A phenylalanine on a helix lies at the heart of this site on a bacterial DUF1330 domain-containing protein, flanked by acidic and nonpolar neighbours. The binder is a nanobody, and both chains are numbered sequentially, without an antibody scheme. All structures and binding effects here, however plausible, are computed rather than measured.

Target: MEAYFIISYDIVDFETFQNYPPAVLGILQQYGGELLVSDTDAVVIEGERKMMHAIIKFPSQEMAMECFNSEEYQAVRAFRVNSTKDNTVIMAKAFNPNA

Starting nanobody: QLQLVESGGGLVQAGGSLRLSCTASGRAVIMGWFRQGPGKEREFVARIRWSDGDTYYADSVKGRFTISRDNAKNTLYLQMNSLKSEDTAVYYCAALRYDLATGGLLKSSWGKGTRVTVSS

This is the structural model for those sequences.
């Protein structure tokens, strides 16, 4: 069952942040991750506005959590955490009412 | 390389106002102001999303500083009111934009800074 990281945050340190995407993309791919959304200009229909909205698809919840908990990812996580505020990072399952 | 040139810094009395400007050589997705006080690390002040003008401020400047932009001039502004001695710093203009050479990753660009001194 596919899983998705649903991510949002504001960017407050431009210099540190620019190191995160190039450091993390290869790691995501090693665990089967696919970047579906990385949007700094998302339209707010309702709710709070954030600067970045991202969605990353994984083949399973297990693969997604293995990626997040990996030494490789944890080593680069600081680039995001130290350059952003008001982070939301949640994992959700693919909708499948007939499975 | 996006080039950013700040201006408008100077000496001002506490309680006074200054307006900083930053002219950009091209378009960015997000622009902002950072500052570095004596003996301190550079810190975030404010940023604006260029497309729609959405703003975000550091808590220390909310209600006193206003970030804005002029699309026609590719110019970013910072209006600083009710200045305090702790606002003394070199103020840097910064931008994030997508860099096609890296497959569309965000990359930062920085100005050389403009000095603001708030005297009591």
């Amino acid at each position: 069952m596919e899983a998705y990281f649903i991510i949002s945050y504001d960017i407050v340190d431009f210099e540190t942040f620019q190191n995160y995407p190039p450091a993390v993309l290869g790691i995501l791919q090693q665990y089967g991750g696919e970047l579906l959304v990385s949007d700094t200009d998302a339209v707010v229909i309702e709710g709070e506005r954030k600067m970045m909205h991202a969605i990353i698809k994984f083949p399973s919840q297990e693969m997604a959590m293995e990626c997040f908990n990996s030494e490789e990812y944890q080593a680069v996580r600081a680039f995001r955490v130290n350059s952003t505020k008001d982070n939301t990072v949640i994992m959700a399952k693919a909708f499948n009412p007939n499975a | 390389q996006l080039q950013l040139v700040e201006s408008g810094g100077g000496l001002v009395q506490a309680g006074g106002s200054l307006r900083l400007s930053c002219t950009a050589s091209g378009r960015a997705v997000i622009m902002g102001w950072f500052r570095q006080g004596p003996g301190k690390e550079r810190e975030f002040v404010a940023r604006i999303r260029w497309s729609d003008g959405d703003t975000y401020y550091a808590d220390s400047v909310k209600g006193r500083f206003t970030i804005s932009r002029d699309n026609a001039k590719n110019t970013l502004y910072l209006q600083m009111n009710s200045l305090k001695s702790e606002d003394t710093a070199v103020y840097y203009c910064a931008a994030l934009r997508y860099d096609l050479a890296t497959g569309g990753l965000l990359k930062s660009s920085w100005g050389k800074g403009t000095r603001v001194t708030v005297s009591s």

That phenylalanine, target F14, is initially surrounded by binder I30, F34, R47, A94, L96 and S108. Nearby, binder R42 forms a salt bridge with target E15. Each mutant is built on and compared with the template, meaning the best design so far, and all substitutions are in the binder.

What does Y98->R do? It is predicted to boost binding, and this mutant becomes the template. The tyrosine hydrogen-bonds to target T40, whereas arginine reaches strand residue S38, bonding to both its backbone and its side chain. A long, flexible hydrogen-bond donor seems to suit these oxygens.

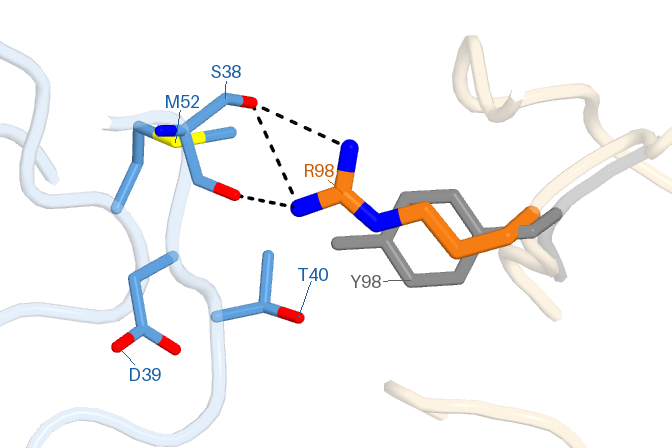
Y98->R near target S38 and T40, with the old side chain gray, the new one orange and target residues blue. Throughout, dashed lines are the polar contacts of just the one model drawn; some don't hold up in repeat predictions, and the text doesn't count them.

How does L106->F fare? Predicted affinity is about the same, so the template stays. Leucine touches target F17, and the larger ring also reaches T40 and M52. Elsewhere, salt bridges from binder R47 to target D10 and binder D52 to target R49 disappear, perhaps offsetting the added packing.

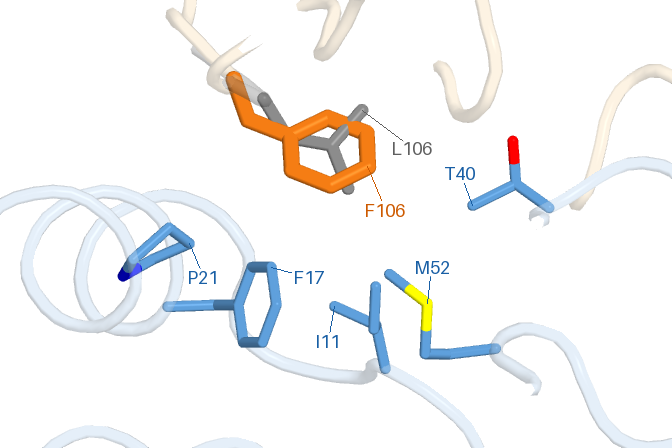
L106->F beside target F17, T40 and M52.

What about D52->Y? Predicted binding hardly changes, and the substitution is not kept. Aspartate's salt bridge to target R49 gives way to a ring resting against loop residues D41 and R49, with a hydrogen bond to the D41 backbone. The trade appears roughly even.

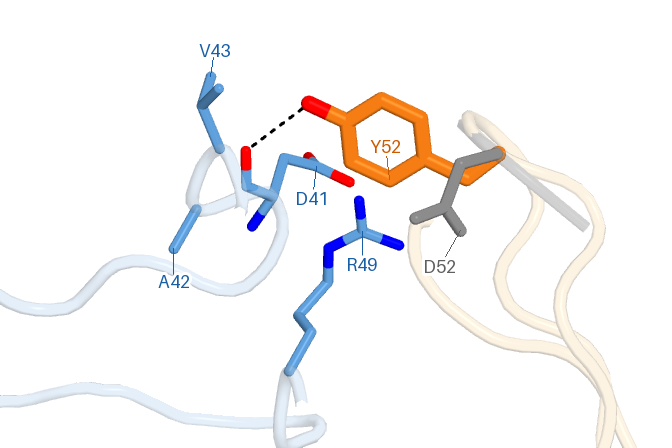
D52->Y beside target D41 and R49.

Does A95->L matter? Predicted affinity increases, and the template takes up L95. Both side chains only graze target F14, so direct contact does not explain the gain. The effect may be indirect: among other shifts, binder I30, F34 and F44 pick up target I11, E15 and D13, respectively.

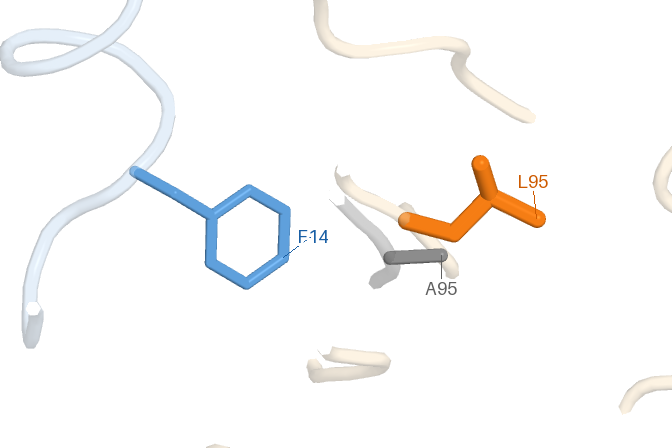
A95->L near target F14.

What happens with S108->F? It is predicted to diminish binding, and serine stays. Serine hydrogen-bonds to target Q18, while phenylalanine gives up those bonds to lie against helix residues F14, E15 and Q18. Binder F44 also loses target D13. In this template, the new packing apparently fails to repay the losses.

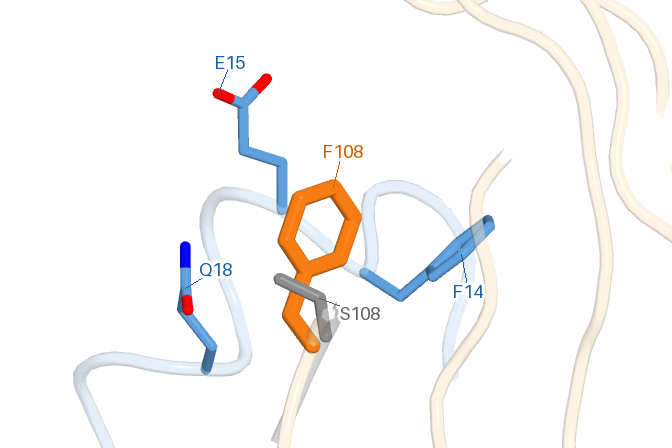
S108->F beside target F14, E15 and Q18.

What comes of pairing D52->Y + L106->F? Predicted affinity rises, and both enter the template. Binder D52 has no stable partner by now, so Y52 gains target D41 and R49 without sacrificing a salt bridge. F106 adds target M52 to the F17 and T40 contacts, and binder S51 gains a hydrogen bond to target D41. Each substitution was neutral alone, so either their pairing or the presence of L95 may make the difference.

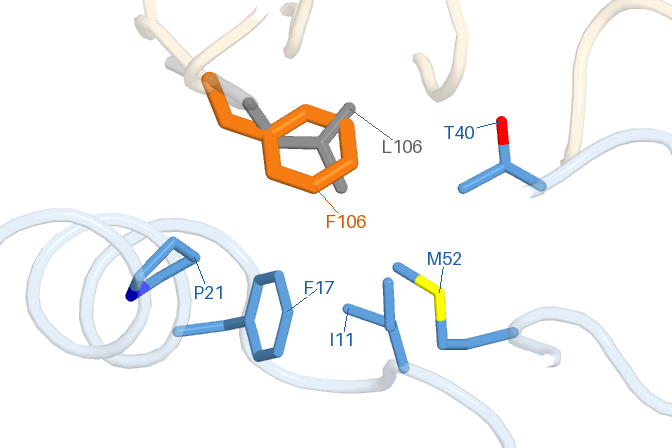
L106->F among target F17, P21, T40 and M52.

How does R97->W + K107->L + S108->F compare? Predicted affinity falls sharply, and the mutant is dropped. In the template, R97 has no lasting target contact, K107 brushes target Q18 and S108 hydrogen-bonds to it. The mutant cannot be placed reliably on the target, so its contacts are unknown and no single substitution can be blamed.

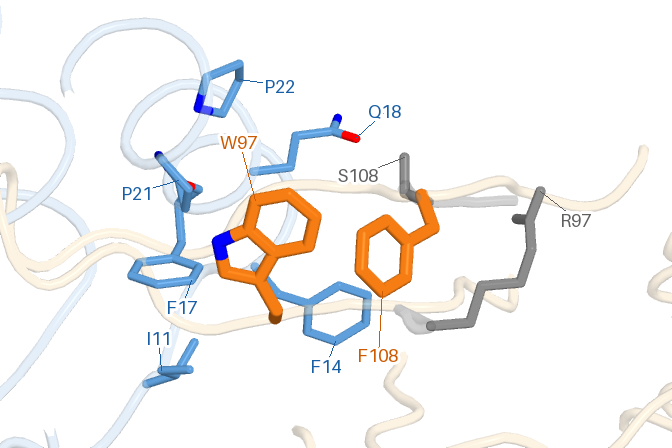
S108->F and R97->W, laid onto the template's pose near target F14, F17 and Q18.

What follows from V29->I + G32->S + S108->R? The set is predicted to diminish binding greatly and is discarded. V29 normally touches target T40, G32 lies just within reach of F14, and S108 bonds to Q18. All three replacements are larger, so crowding is possible, but there is no dependable bound structure to check.

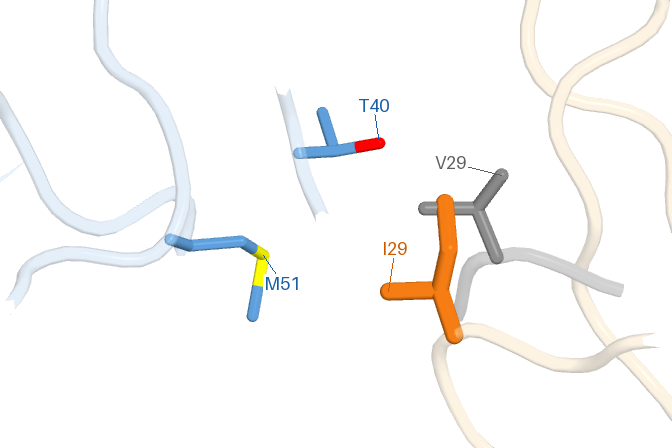
V29->I near target T40 and M51.

And I30->M + R98->Y? A large decrease in predicted affinity leaves the template unchanged. Branched I30 nestles against target I11, F14 and M51, while R98 bonds to S38. The mutant's placement is uncertain. Since the starting design accommodates Y98, methionine may contribute to the loss, though it is not tested alone.

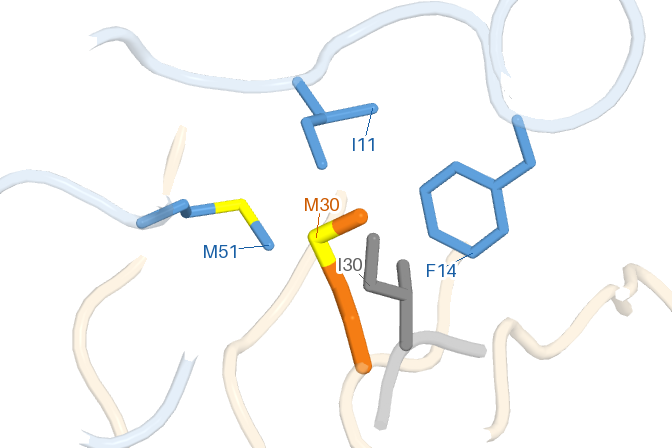
I30->M beside target I11, F14 and M51.

What is the effect of I30->L + F106->E? Modelled binding weakens severely, with no trustworthy complex, and neither is kept. Leucine moves the branch point of a well-packed side chain. Glutamate puts a charge where the ring met target F17, T40 and M52, a largely nonpolar patch. Either could be costly.

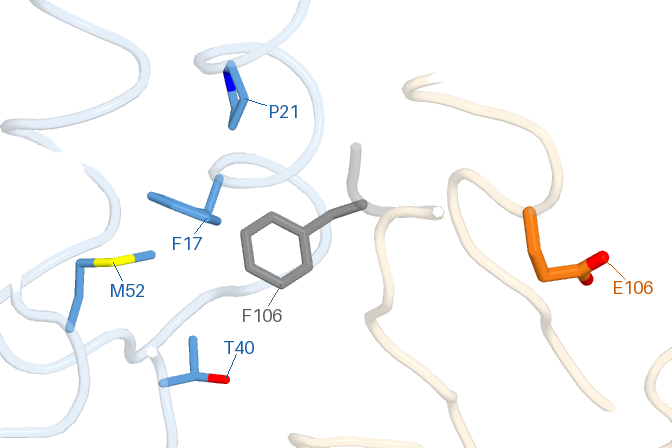
F106->E, laid onto the template's pose near target F17, T40 and M52.

What does R49->Q change? It is predicted to diminish binding markedly, so arginine stays. Binder R49 sits close to the target's own R49, an apparent charge conflict, yet it packs against that residue and hydrogen-bonds to the backbones of target T40, K50 and M51. Glutamine keeps only the T40 bond and packing against M51. Arginine's backbone bonds probably outweigh the repulsion.

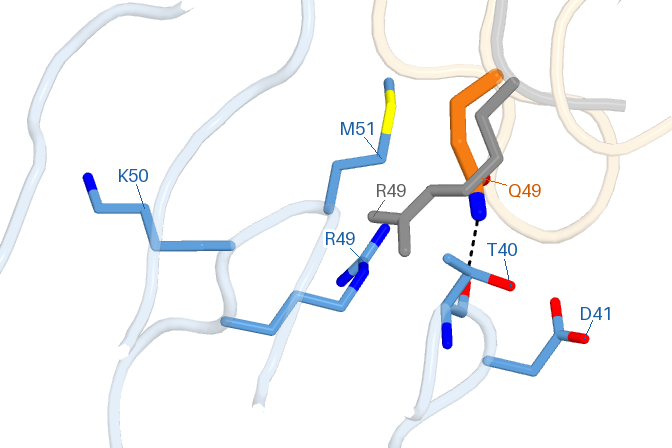
Binder R49->Q among target T40, R49, K50 and M51.

Where does S51->Q + L96->K + F106->V lead? Predicted affinity drops steeply, and the template holds. The original residues bond to target D41, touch F14 and cover the F17 patch, respectively. No reliable pose emerges, but a charge beside F14, a smaller side chain over F17 and a longer one at D41 are all plausible liabilities.

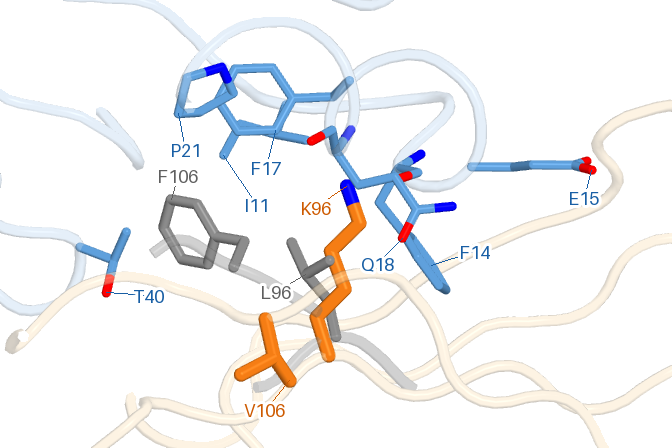
L96->K and F106->V near target F14, F17 and T40.

How does S108->F behave on the present template? Predicted binding is essentially level, and serine remains. The ring again trades hydrogen bonds to target Q18 for packing on F14, E15 and Q18, while binder L105 loses target P21. The same trade was unfavorable earlier, suggesting that its value depends on the surrounding sequence.

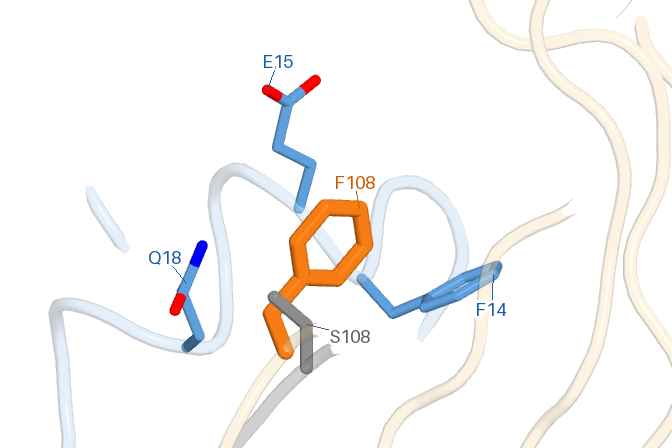
S108->F against target F14, E15 and Q18.

What results from R47->L + R49->E + A94->V? Computed affinity decreases greatly, and the mutant is set aside. In the template, both arginines bond to the target backbone, R47 at I11, and A94 touches target F14. With no credible pose the cause is uncertain, although losing binder R49 was already costly by itself.

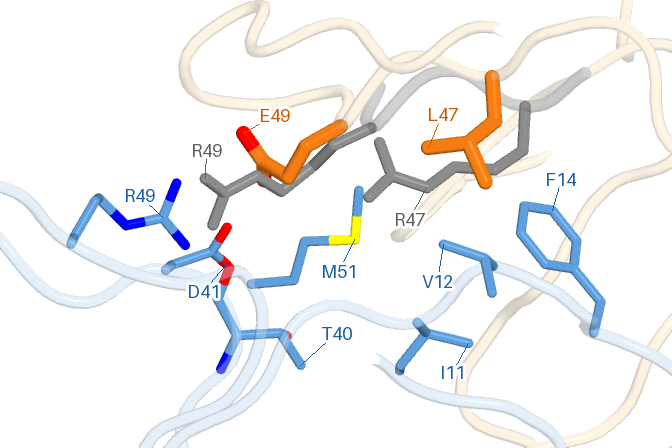
Binder R49->E and R47->L near target I11, T40, R49 and M51.

What about Y52->W + L95->V + R98->H? This combination is predicted to diminish binding and is not adopted. Tryptophan keeps contact with target D41 and R49 and adds A42 and V43, while valine, like leucine, only skims F14. Histidine loses the bonds to target S38, which may outweigh the broader loop contact.

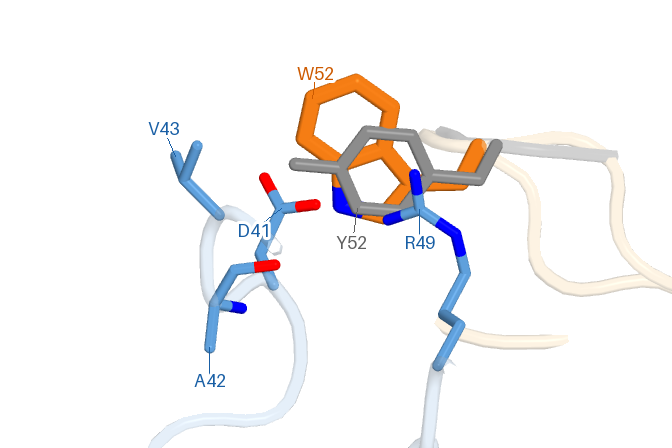
Y52->W beside target D41, A42, V43 and R49.

How does Y52->F + R98->Q turn out? Predicted affinity is far lower, so the template stands. Phenylalanine still rests on target D41 and R49 but lacks the hydroxyl for the backbone bond, and glutamine fails to hold S38. Binder R47 also loses its bond to target I11. The lost hydrogen bonds probably matter, but their shares cannot be separated.

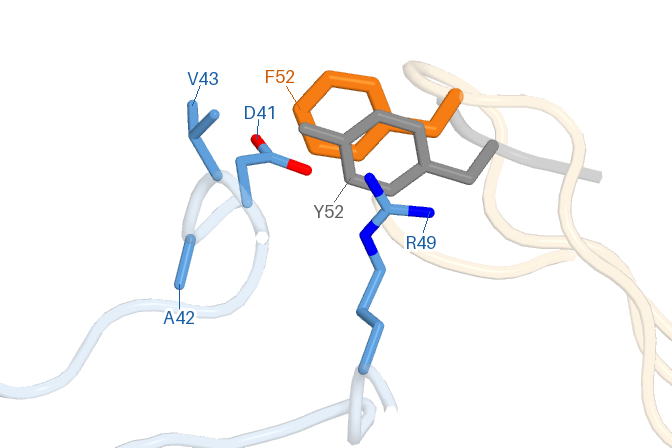
Y52->F beside target D41 and R49.

What does A101->S + K107->L + S108->F do? It is predicted to boost binding, and this mutant becomes the template. Position 101 makes no stable target contact before or after, and L107 gives up lysine's faint touch on target Q18. F108 again replaces hydrogen bonds with packing on target F14, E15 and Q18. Because S108->F alone was neutral on the same template, the gain belongs to the combination, and the contacts do not explain it.

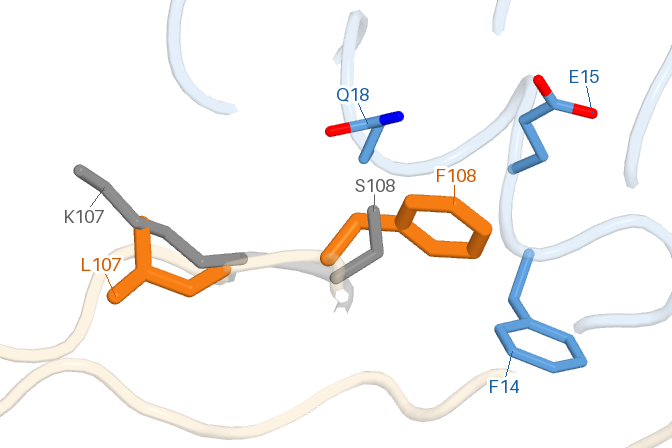
S108->F and K107->L near target F14, E15 and Q18.

The best design overall carries D52->Y + A95->L + Y98->R + A101->S + L106->F + K107->L + S108->F. It is predicted to bind far better than the starting nanobody, with a confidently modelled interface.

Its sequence: QLQLVESGGGLVQAGGSLRLSCTASGRAVIMGWFRQGPGKEREFVARIRWSYGDTYYADSVKGRFTISRDNAKNTLYLQMNSLKSEDTAVYYCALLRRDLSTGGLFLFSWGKGTRVTVSS

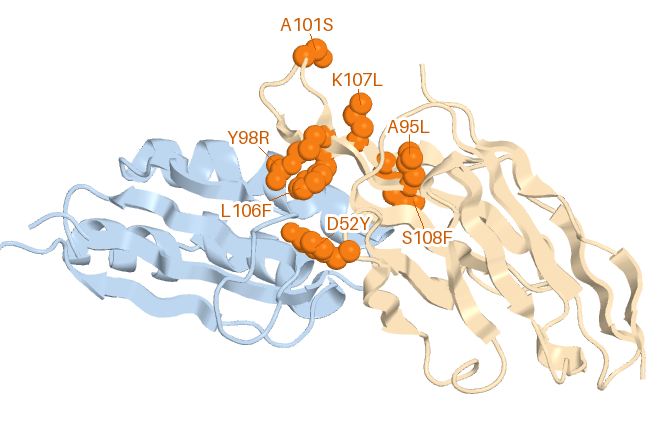
The final complex, with the target pale blue, the binder pale orange and substituted side chains as orange spheres.

For this target, the predictions favor a nonpolar cradle around its F14, built from binder I30, F34, A94 and L96, with binder R42 pairing with target E15. They also favor arginines that reach the target backbone: binder R47 at I11, binder R49 at T40, K50 and M51, and binder R98 at S38. Single substitutions support arginine at 49 and 98 most directly.

Aromatic side chains are favored in combination. Binder Y52 on the target's D41 loop, beside the small polar S51, helps together with F106 over target F17 and M52. Binder F108 accompanies a gain only alongside S101 and L107, while leucine at 95 helps with hardly any contact.

The predictions argue against replacing binder R49 merely to relieve a like charge, or giving up the hydrogen bonds at 52 and 98. More tentatively, since these changes come only in groups, they discourage reshaping binder I30 or placing charges at the nonpolar positions 96 and 106.